# Varying a nanobody against arsenate reductase

The nanobody covers a patch of gammaproteobacterial arsenate reductase where helices flank a β-strand, and hydrophobic side chains lie among acidic and basic ones. All structures and binding outcomes here come from a prediction model, not from measurement.

Target: MMSIIKIYGIRNCDTVKKALKYLINKNIPHQYIDLRTDSISENEFKTMLDVIGLEILINKRSTTFRSLTEYEKKNINYELVLKFPTLIKRPVLVQDKRIMVGFNEKEYANFLVN

Starting nanobody: QVQLVESGGGLVQAGGSLRLSCAASRYTSNMFIVAWFRRAPGKEREFVAAILWRKGTTYYADSVKGRFTISRDHAKNTVSLQMNSLRPEDTAVYYCAITAIYSLIFPPGDYSYWGQGTRVTVSA

Computed backbone of the complex, before any changes:
Amino acid sequence: MMSIIKIYGIRNCDTVKKALKYLINKNIPHQYIDLRTDSISENEFKTMLDVIGLEILINKRSTTFRSLTEYEKKNINYELVLKFPTLIKRPVLVQDKRIMVGFNEKEYANFLVN
Amino acid sequence: QVQLVESGGGLVQAGGSLRLSCAASRYTSNMFIVAWFRRAPGKEREFVAAILWRKGTTYYADSVKGRFTISRDHAKNTVSLQMNSLRPEDTAVYYCAITAIYSLIFPPGDYSYWGQGTRVTVSA
Repeated sequence: MMSIIKIYGIRNCDTVKKALKYLINKNIPHQYIDLRTDSISENEFKTMLDVIGLEILINKRSTTFRSLTEYEKKNINYELVLKFPTLIKRPVLVQDKRIMVGFNEKEYANFLVN
Repeated sequence: QVQLVESGGGLVQAGGSLRLSCAASRYTSNMFIVAWFRRAPGKEREFVAAILWRKGTTYYADSVKGRFTISRDHAKNTVSLQMNSLRPEDTAVYYCAITAIYSLIFPPGDYSYWGQGTRVTVSA
């Protein structure tokens, strides 16, 4: 039995909207987790770090990241991500220990077949 | 669109070394994982090693850890696999492949582009 696909994002993000529309149009069962209102759990954050690492997970091009102090930039942890959810790249697509960041139709199709 | 070409295979005695190379026509996206898989006669394709193209983080199958080293060269658009202390059970066709899907189990089905393969034979 395969785990349900989870997708993490922020609804007002265009890329997240495209990803959700893709999943709906393909009739893919999924659970949407809103990074602002549902919050990522510490275990979920740890799993993402284990699989893809902080450098991939964190959106260093965001205004949120650029506004962090130098200490904060070097010490991104769960507490900081809870305070500033926009630090996380989105969407993040997860099934078990398979993780994909961003939206691309070809790669989503490949993810969903397997 | 992306073409991968493996090289560096050959025949070597047990205990010897080989260096495999994977050249890509384009690594223009920075969110790819590049991996080596191998297929021994009569067996399924199995994961060997992977490297995150952008960050350089590496992963190894338990069977090769400590003996094989994966590396990348951004300037040459290549990924290399240094194989030391080779054993007869390392005999296989070695493939490089790329994906945007991150996984700690590296299933071959997640990989979008594959090379043709290069044969490695390790004699006893």

Each candidate is built on the template, the best design so far. Numbering is sequential along each chain rather than by an antibody scheme, and residues belong to the nanobody unless marked as the target's.

## Candidate 1

Leu52→Trp/Ala100→Ser/Ser103→Trp/Gly109→His enlarges one CDR2 residue and three in CDR3. Ala100 rests against target Glu107, while the others only graze the surface.

In this variant, predicted recognition of the target is poorer. No reliable pose emerges, perhaps because two tryptophans are hard to accommodate.

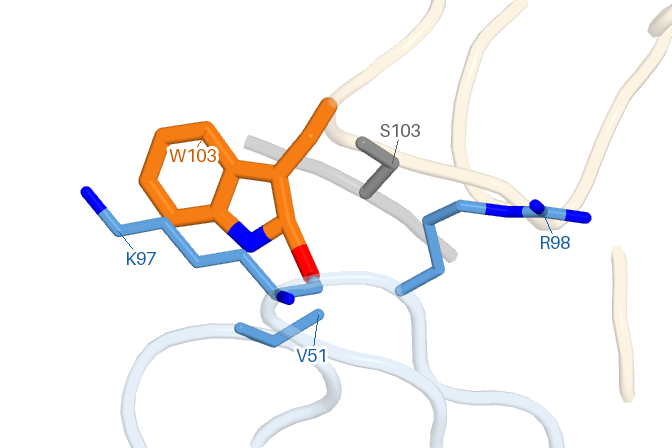
Ser103→Trp beside target Val51, Lys97 and Arg98, with the old side chain gray, the new one orange and target residues blue. Throughout, dashed lines are the polar contacts of just the one model drawn; some don't hold up in repeat predictions, and the text doesn't count them.

## Candidate 2

Leu52→Phe/Arg54→Trp/Lys55→His/Ile101→Lys alters three CDR2 residues near target Ile56, Lys89 and Glu55, plus a CDR3 isoleucine packed against target Phe111.

The changes seem to hurt modelled binding. The nanobody cannot be placed with confidence, and burying lysine's charge against a phenyl ring is one plausible cost.

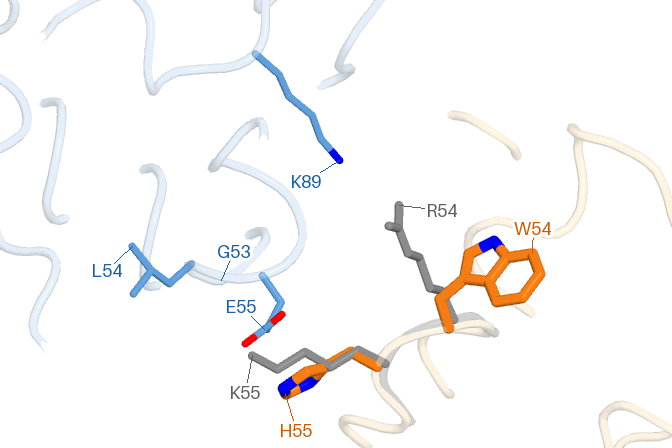
Arg54→Trp/Lys55→His overlaid on the template pose, near target Glu55 and Lys89.

## Candidate 3

Met31→Val/Leu52→Tyr/Ser112→Lys/Tyr113→Trp spans all three loops. Met31 and Leu52 brush target Ile56, Ser112 hydrogen-bonds to target Glu107, and Tyr113 leans on target Lys106.

Given these changes, the model would expect diminished binding. The pose is uncertain, though Lys112 might bring an unwelcome positive charge near target Lys106.

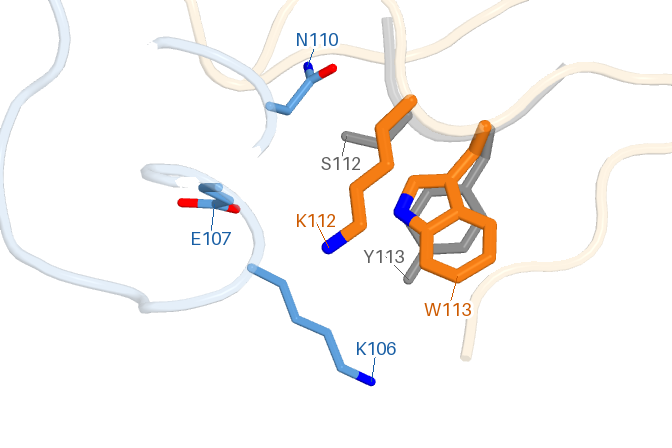
Ser112→Lys/Tyr113→Trp with target Lys106, Glu107 and Asn110.

## Candidate 4

Met31→Arg/Ile101→Tyr/Tyr102→Leu changes a peripheral CDR1 residue and two central CDR3 residues. Ile101 meets target Phe111, while Tyr102 lies on target Ile52 and Ile56 and shares a backbone hydrogen bond with target Ile99.

Flagging this set: probably looser than the template, by prediction. No dependable pose remains, suggesting that shape may matter here as well as hydrophobicity.

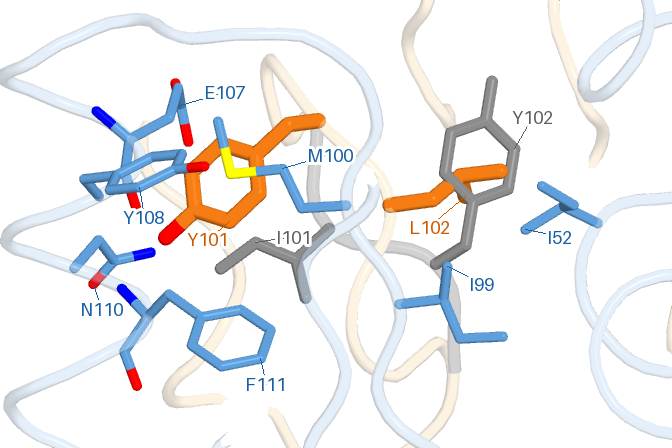
Ile101→Tyr/Tyr102→Leu overlaid on the template pose, near target Ile52, Ile99 and Phe111.

## Candidate 5

Tyr113→Glu replaces the CDR3 ring that rests on target Lys106.

In the Tyr113→Glu variant, computed recognition is poorer. Glutamate could in principle pair with the lysine, but no convincing pose appears. This template may depend on the ring's packing.

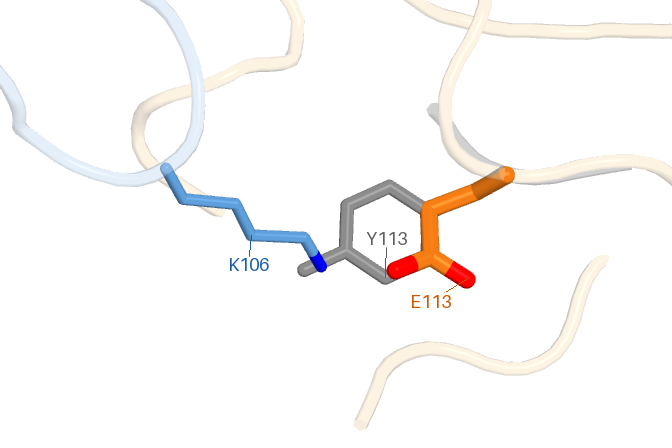
Tyr113→Glu overlaid on the template pose, near target Lys106.

## Candidate 6

Phe32→Lys puts a positive charge at a CDR1 position with no steady target contact.

The change seems to help predicted binding. Lys32 forms a salt bridge with target Glu107, probably giving CDR1 a useful hold on that helix. This becomes the template.

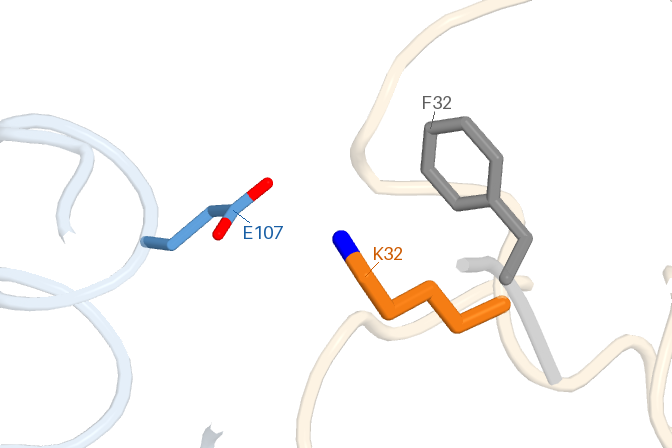
Phe32→Lys with target Glu107.

## Candidate 7

Lys32→Gln/Tyr102→Asp/Leu104→Asp replaces the lysine paired with target Glu107, the tyrosine on target Ile52, Ile56 and Ile99, and the CDR3 leucine on target Asp50 and Val51.

Given these changes, the model would expect greatly diminished binding. It finds no trustworthy pose. Carboxylates are costly to strip of water, which likely makes them poor partners for this largely nonpolar patch.

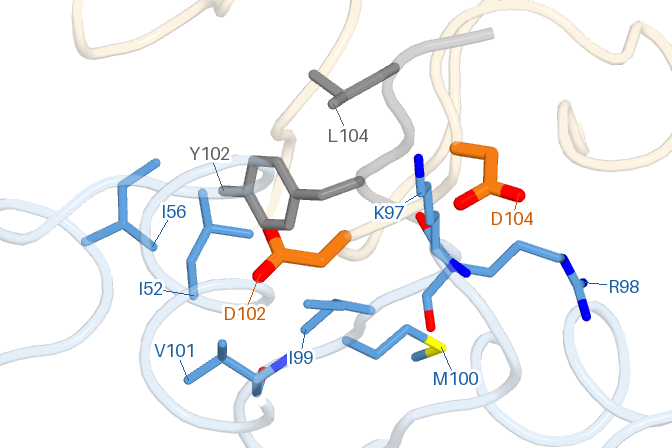
Tyr102→Asp/Leu104→Asp overlaid on the template pose, near target Ile52, Ile56 and Ile99.

## Candidate 8

Lys55→Tyr/Tyr102→Val/Asp110→Trp/Ser112→Tyr shrinks the residue covering the target's three isoleucines and adds rings elsewhere. Lys55 grazes target Glu55, Asp110 pairs with target Arg98, and both Asp110 and Ser112 hydrogen-bond to target Asn110.

Flagging this set: predicted to be much looser than the template. The pose is unresolved, with reduced packing and removal of the salt bridge both possible causes.

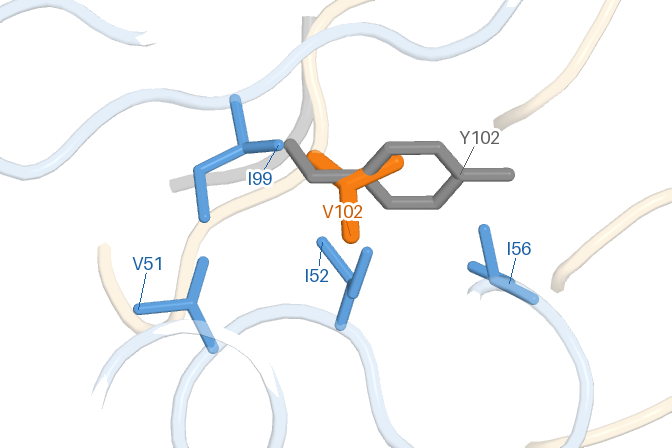
Tyr102→Val with target Val51, Ile52, Ile56 and Ile99.

## Candidate 9

Ile101→Val/Tyr102→Glu/Asp110→His stays within CDR3. Ile101 touches target Met100 and Phe111, Tyr102 covers the target's isoleucines, and Asp110 pairs with target Arg98.

In this variant, modelled recognition is far poorer. No firm placement results, plausibly because an acid moves onto hydrophobic surface while another leaves its arginine partner.

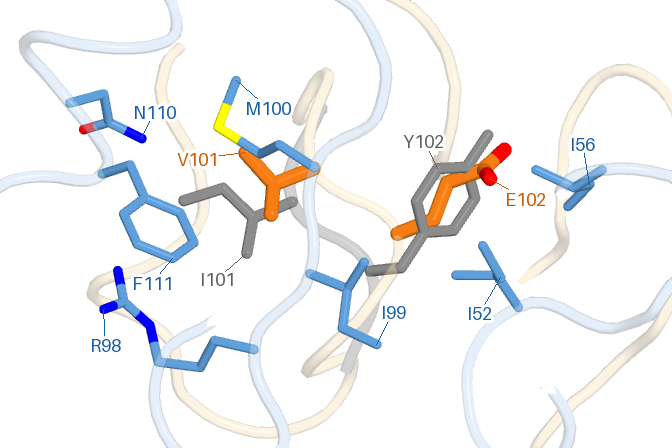
Ile101→Val/Tyr102→Glu overlaid on the template pose, near target Ile52, Ile56, Met100 and Phe111.

## Candidate 10

Ser29→Asn/Ile101→Ser/Ser112→Tyr replaces two serines, hydrogen-bonded to target Glu107 and Asn110 respectively, and the isoleucine on target Met100 and Phe111.

The changes seem to hurt computed binding. The nanobody adopts a different pose, in which none of the new residues makes steady contact. The original orientation probably relies on one or more of the old contacts.

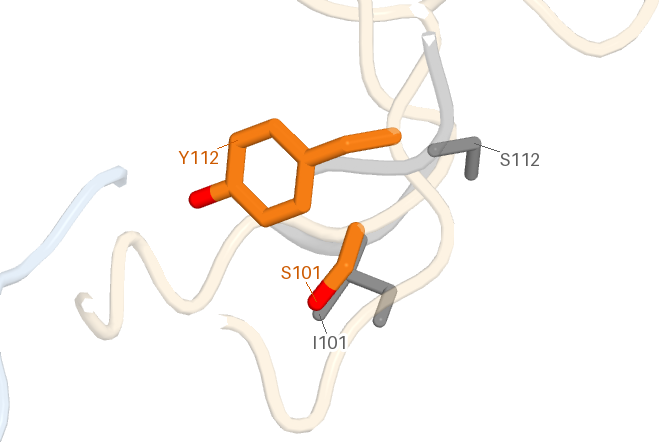
Ile101→Ser/Ser112→Tyr, with the template overlaid on the candidate's pose and no target residue drawn.

## Candidate 11

Asn30→Ser/Lys55→Thr/Tyr113→Glu makes one change per loop. Asn30 and Lys55 skim target Glu107 and Glu55 respectively, and Tyr113 now hydrogen-bonds to target Lys106.

Given these changes, the model would expect greatly improved binding. Ser30 engages target Glu107 through backbone and side-chain hydrogen bonds, Thr55 nestles against target Glu55 and Ile56, and Glu113 forms a salt bridge with target Lys106. Short hydroxyl side chains may let the loops sit closer.

Tyr113→Glu alone loses ground in candidate 5, so it either depends on context or is outweighed here by its companions. All three changes join Lys32 in the template.

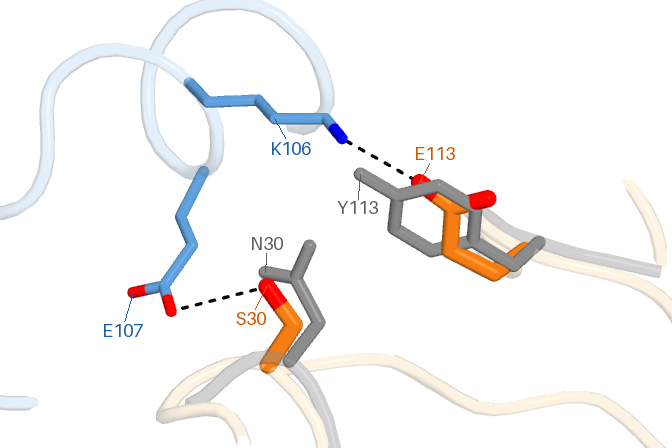
Asn30→Ser/Tyr113→Glu with target Lys106 and Glu107.

## Candidate 12

Leu52→Asn/Ile101→Trp/Tyr102→Asn alters a light contact with target Ile56, the isoleucine against target Arg98, Met100 and Phe111, and the ring on the target's isoleucine cluster.

Flagging this set: probably far looser than the template in the model. No pose is secure. Tryptophan may be too large for its site, and asparagine too small and polar to replace tyrosine.

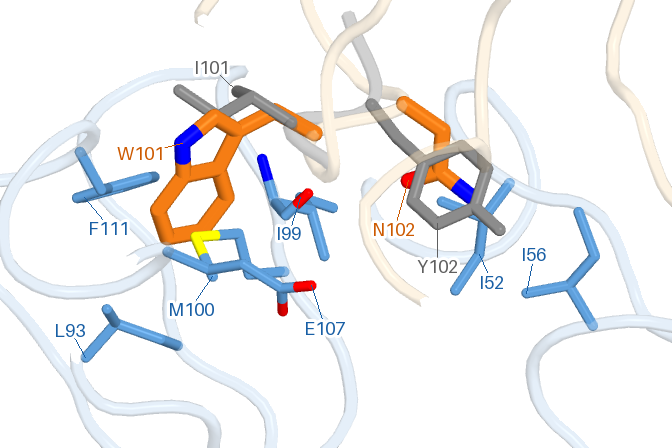
Ile101→Trp/Tyr102→Asn overlaid on the template pose, near target Ile52, Ile56, Met100 and Phe111.

## Candidate 13

The changes are Arg54→Tyr/Leu104→Asn/Gly109→Thr. Arg54 sits near target Lys89, Leu104 covers target Val51, and Gly109 makes a backbone hydrogen bond to target Asn114.

In this variant, predicted recognition is much poorer, and the pose is unclear. Asparagine may suit the valine badly, and threonine could restrict a backbone shape that glycine allows.

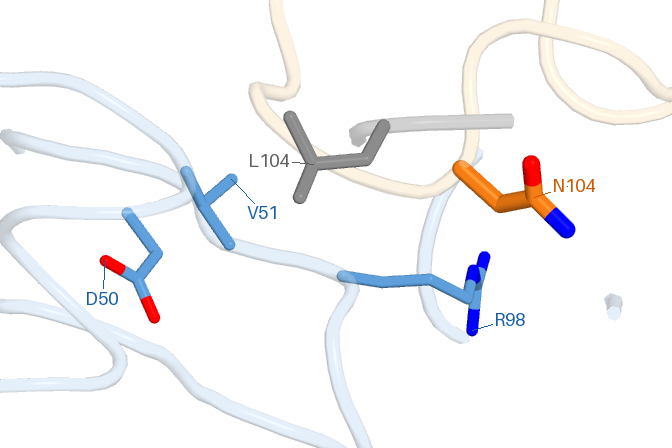
Leu104→Asn overlaid on the template pose, near target Asp50, Val51 and Arg98.

## Candidate 14

Lys32→Arg/Tyr102→Val/Asp110→Leu replaces a lysine that now only brushes target Glu107, the ring on the target's isoleucines, and the acid paired with target Arg98.

The changes seem to hurt modelled binding badly, leaving no reliable pose. As in candidate 8, the ring and the acid go together, so their effects cannot be separated.

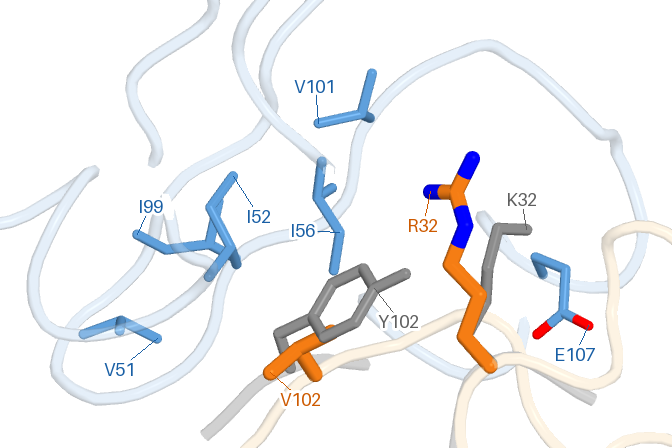
Lys32→Arg/Tyr102→Val with target Ile52, Ile56, Ile99 and Glu107.

## Candidate 15

Leu52→Ile/Arg54→Ile/Pro107→Arg/Pro108→Glu spans CDR2 and CDR3. Leu52 grazes target Ile56, Arg54 lies near the like charge of target Lys89, and neither proline has a steady contact.

Given these changes, the model would expect improved binding. The new isoleucines only skim target Ile56 and Glu55, Glu108 has no steady partner, and Arg107 approaches target Arg98. Relieving repulsion at position 54 may help, but another like-charge pair appears, so the contacts do not fully explain the gain. All four changes enter the template.

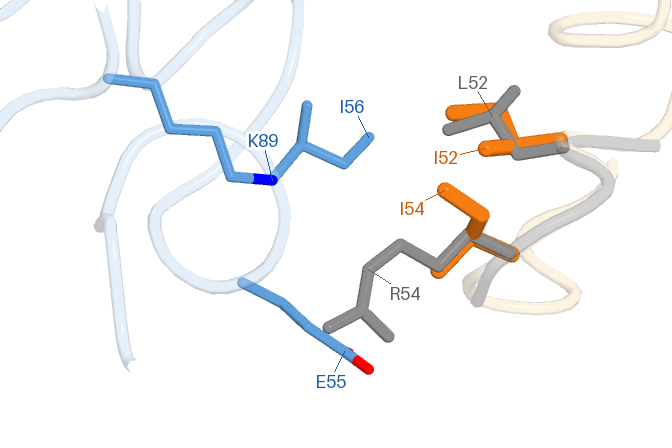
Leu52→Ile/Arg54→Ile with target Glu55, Ile56 and Lys89.

## Candidate 16

Arg107→Trp exchanges the CDR3 charge near target Arg98 for an aromatic ring.

Flagging Arg107→Trp: expected to be looser than the template. Trp107 packs against target Asn114 and the like-charge pair is gone, so the contacts do not account for the decline. Arg107 stays.

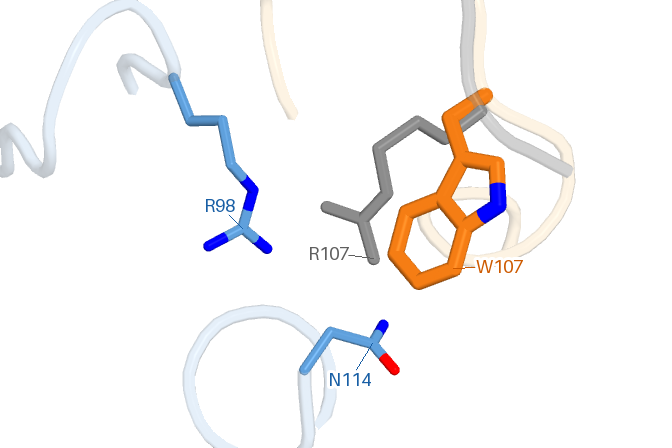
Arg107→Trp with target Arg98 and Asn114.

## Candidate 17

Ser112→His enlarges a CDR3 residue resting on target Asn110.

In the Ser112→His variant, predicted recognition is essentially intact. His112 keeps that contact, while Asp110 loses its backbone hydrogen bond to target Asn110. There seems to be room for histidine without net benefit, and the template keeps serine.

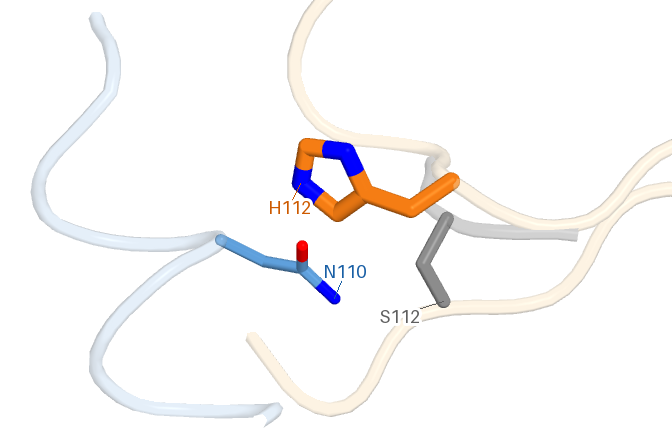
Ser112→His with target Asn110.

## Candidate 18

The changes are Ser29→Gly/Ile54→Val/Tyr102→Phe/Ser112→Asp. Ser29 hydrogen-bonds to target Glu107, Ile54 brushes target Glu55, Tyr102 covers the target's isoleucines, and Ser112 touches target Asn110.

The set seems to hurt computed binding. Phe102 preserves the tyrosine's packing and backbone bond, and Val54 and Asp112 retain their contacts, but Gly29 loses the hydrogen bond. That loss is a plausible cause, though it is not isolated.

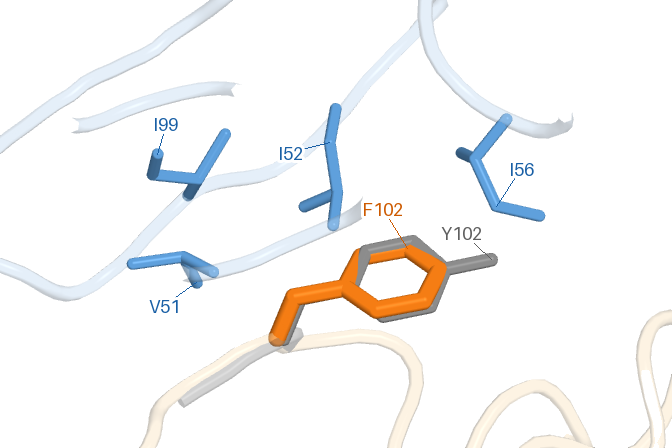
Tyr102→Phe with target Val51, Ile52, Ile56 and Ile99.

## The resulting design and the target's preferences

Candidate 15 is the best overall, with predicted binding far better than the start. It carries Asn30→Ser/Phe32→Lys/Leu52→Ile/Arg54→Ile/Lys55→Thr/Pro107→Arg/Pro108→Glu/Tyr113→Glu.

Final nanobody: QVQLVESGGGLVQAGGSLRLSCAASRYTSSMKIVAWFRRAPGKEREFVAAIIWITGTTYYADSVKGRFTISRDHAKNTVSLQMNSLRPEDTAVYYCAITAIYSLIFREGDYSEWGQGTRVTVSA

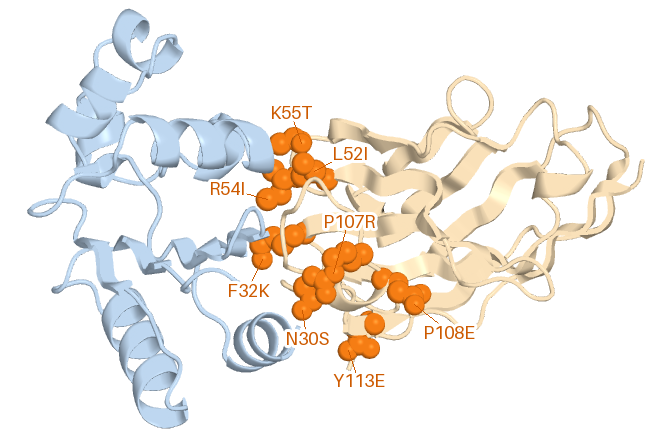
The whole final complex, with the target pale blue, the nanobody pale orange and side chains that differ from the start as orange spheres.

The predictions favor a hydrophobic CDR3 core. Ile101 fits against target Arg98, Met100 and Phe111, and Leu104 covers target Val51. An aromatic residue at 102, tyrosine in the best design, spans target Ile52, Ile56 and Ile99 while its backbone bonds to the target's strand.

Around that core, they favor an acid at 110 for target Arg98, glycine at 109 bonding to target Asn114, serines at 29 and 30 for target Glu107, and threonine at 55 against target Glu55 and Ile56. Position 112 accepts serine or histidine. Lys32 and Glu113 each arrive with a salt bridge, but neither is among the final design's main contacts.

The predictions argue against charged or small polar residues at 101, 102 and 104, resizing Ile101, removing the ring at 102 or the acid at 110, and placing tryptophan at 107. Except for the last, these warnings rest on changes made in groups, so they describe the interface as a whole more securely than any single residue.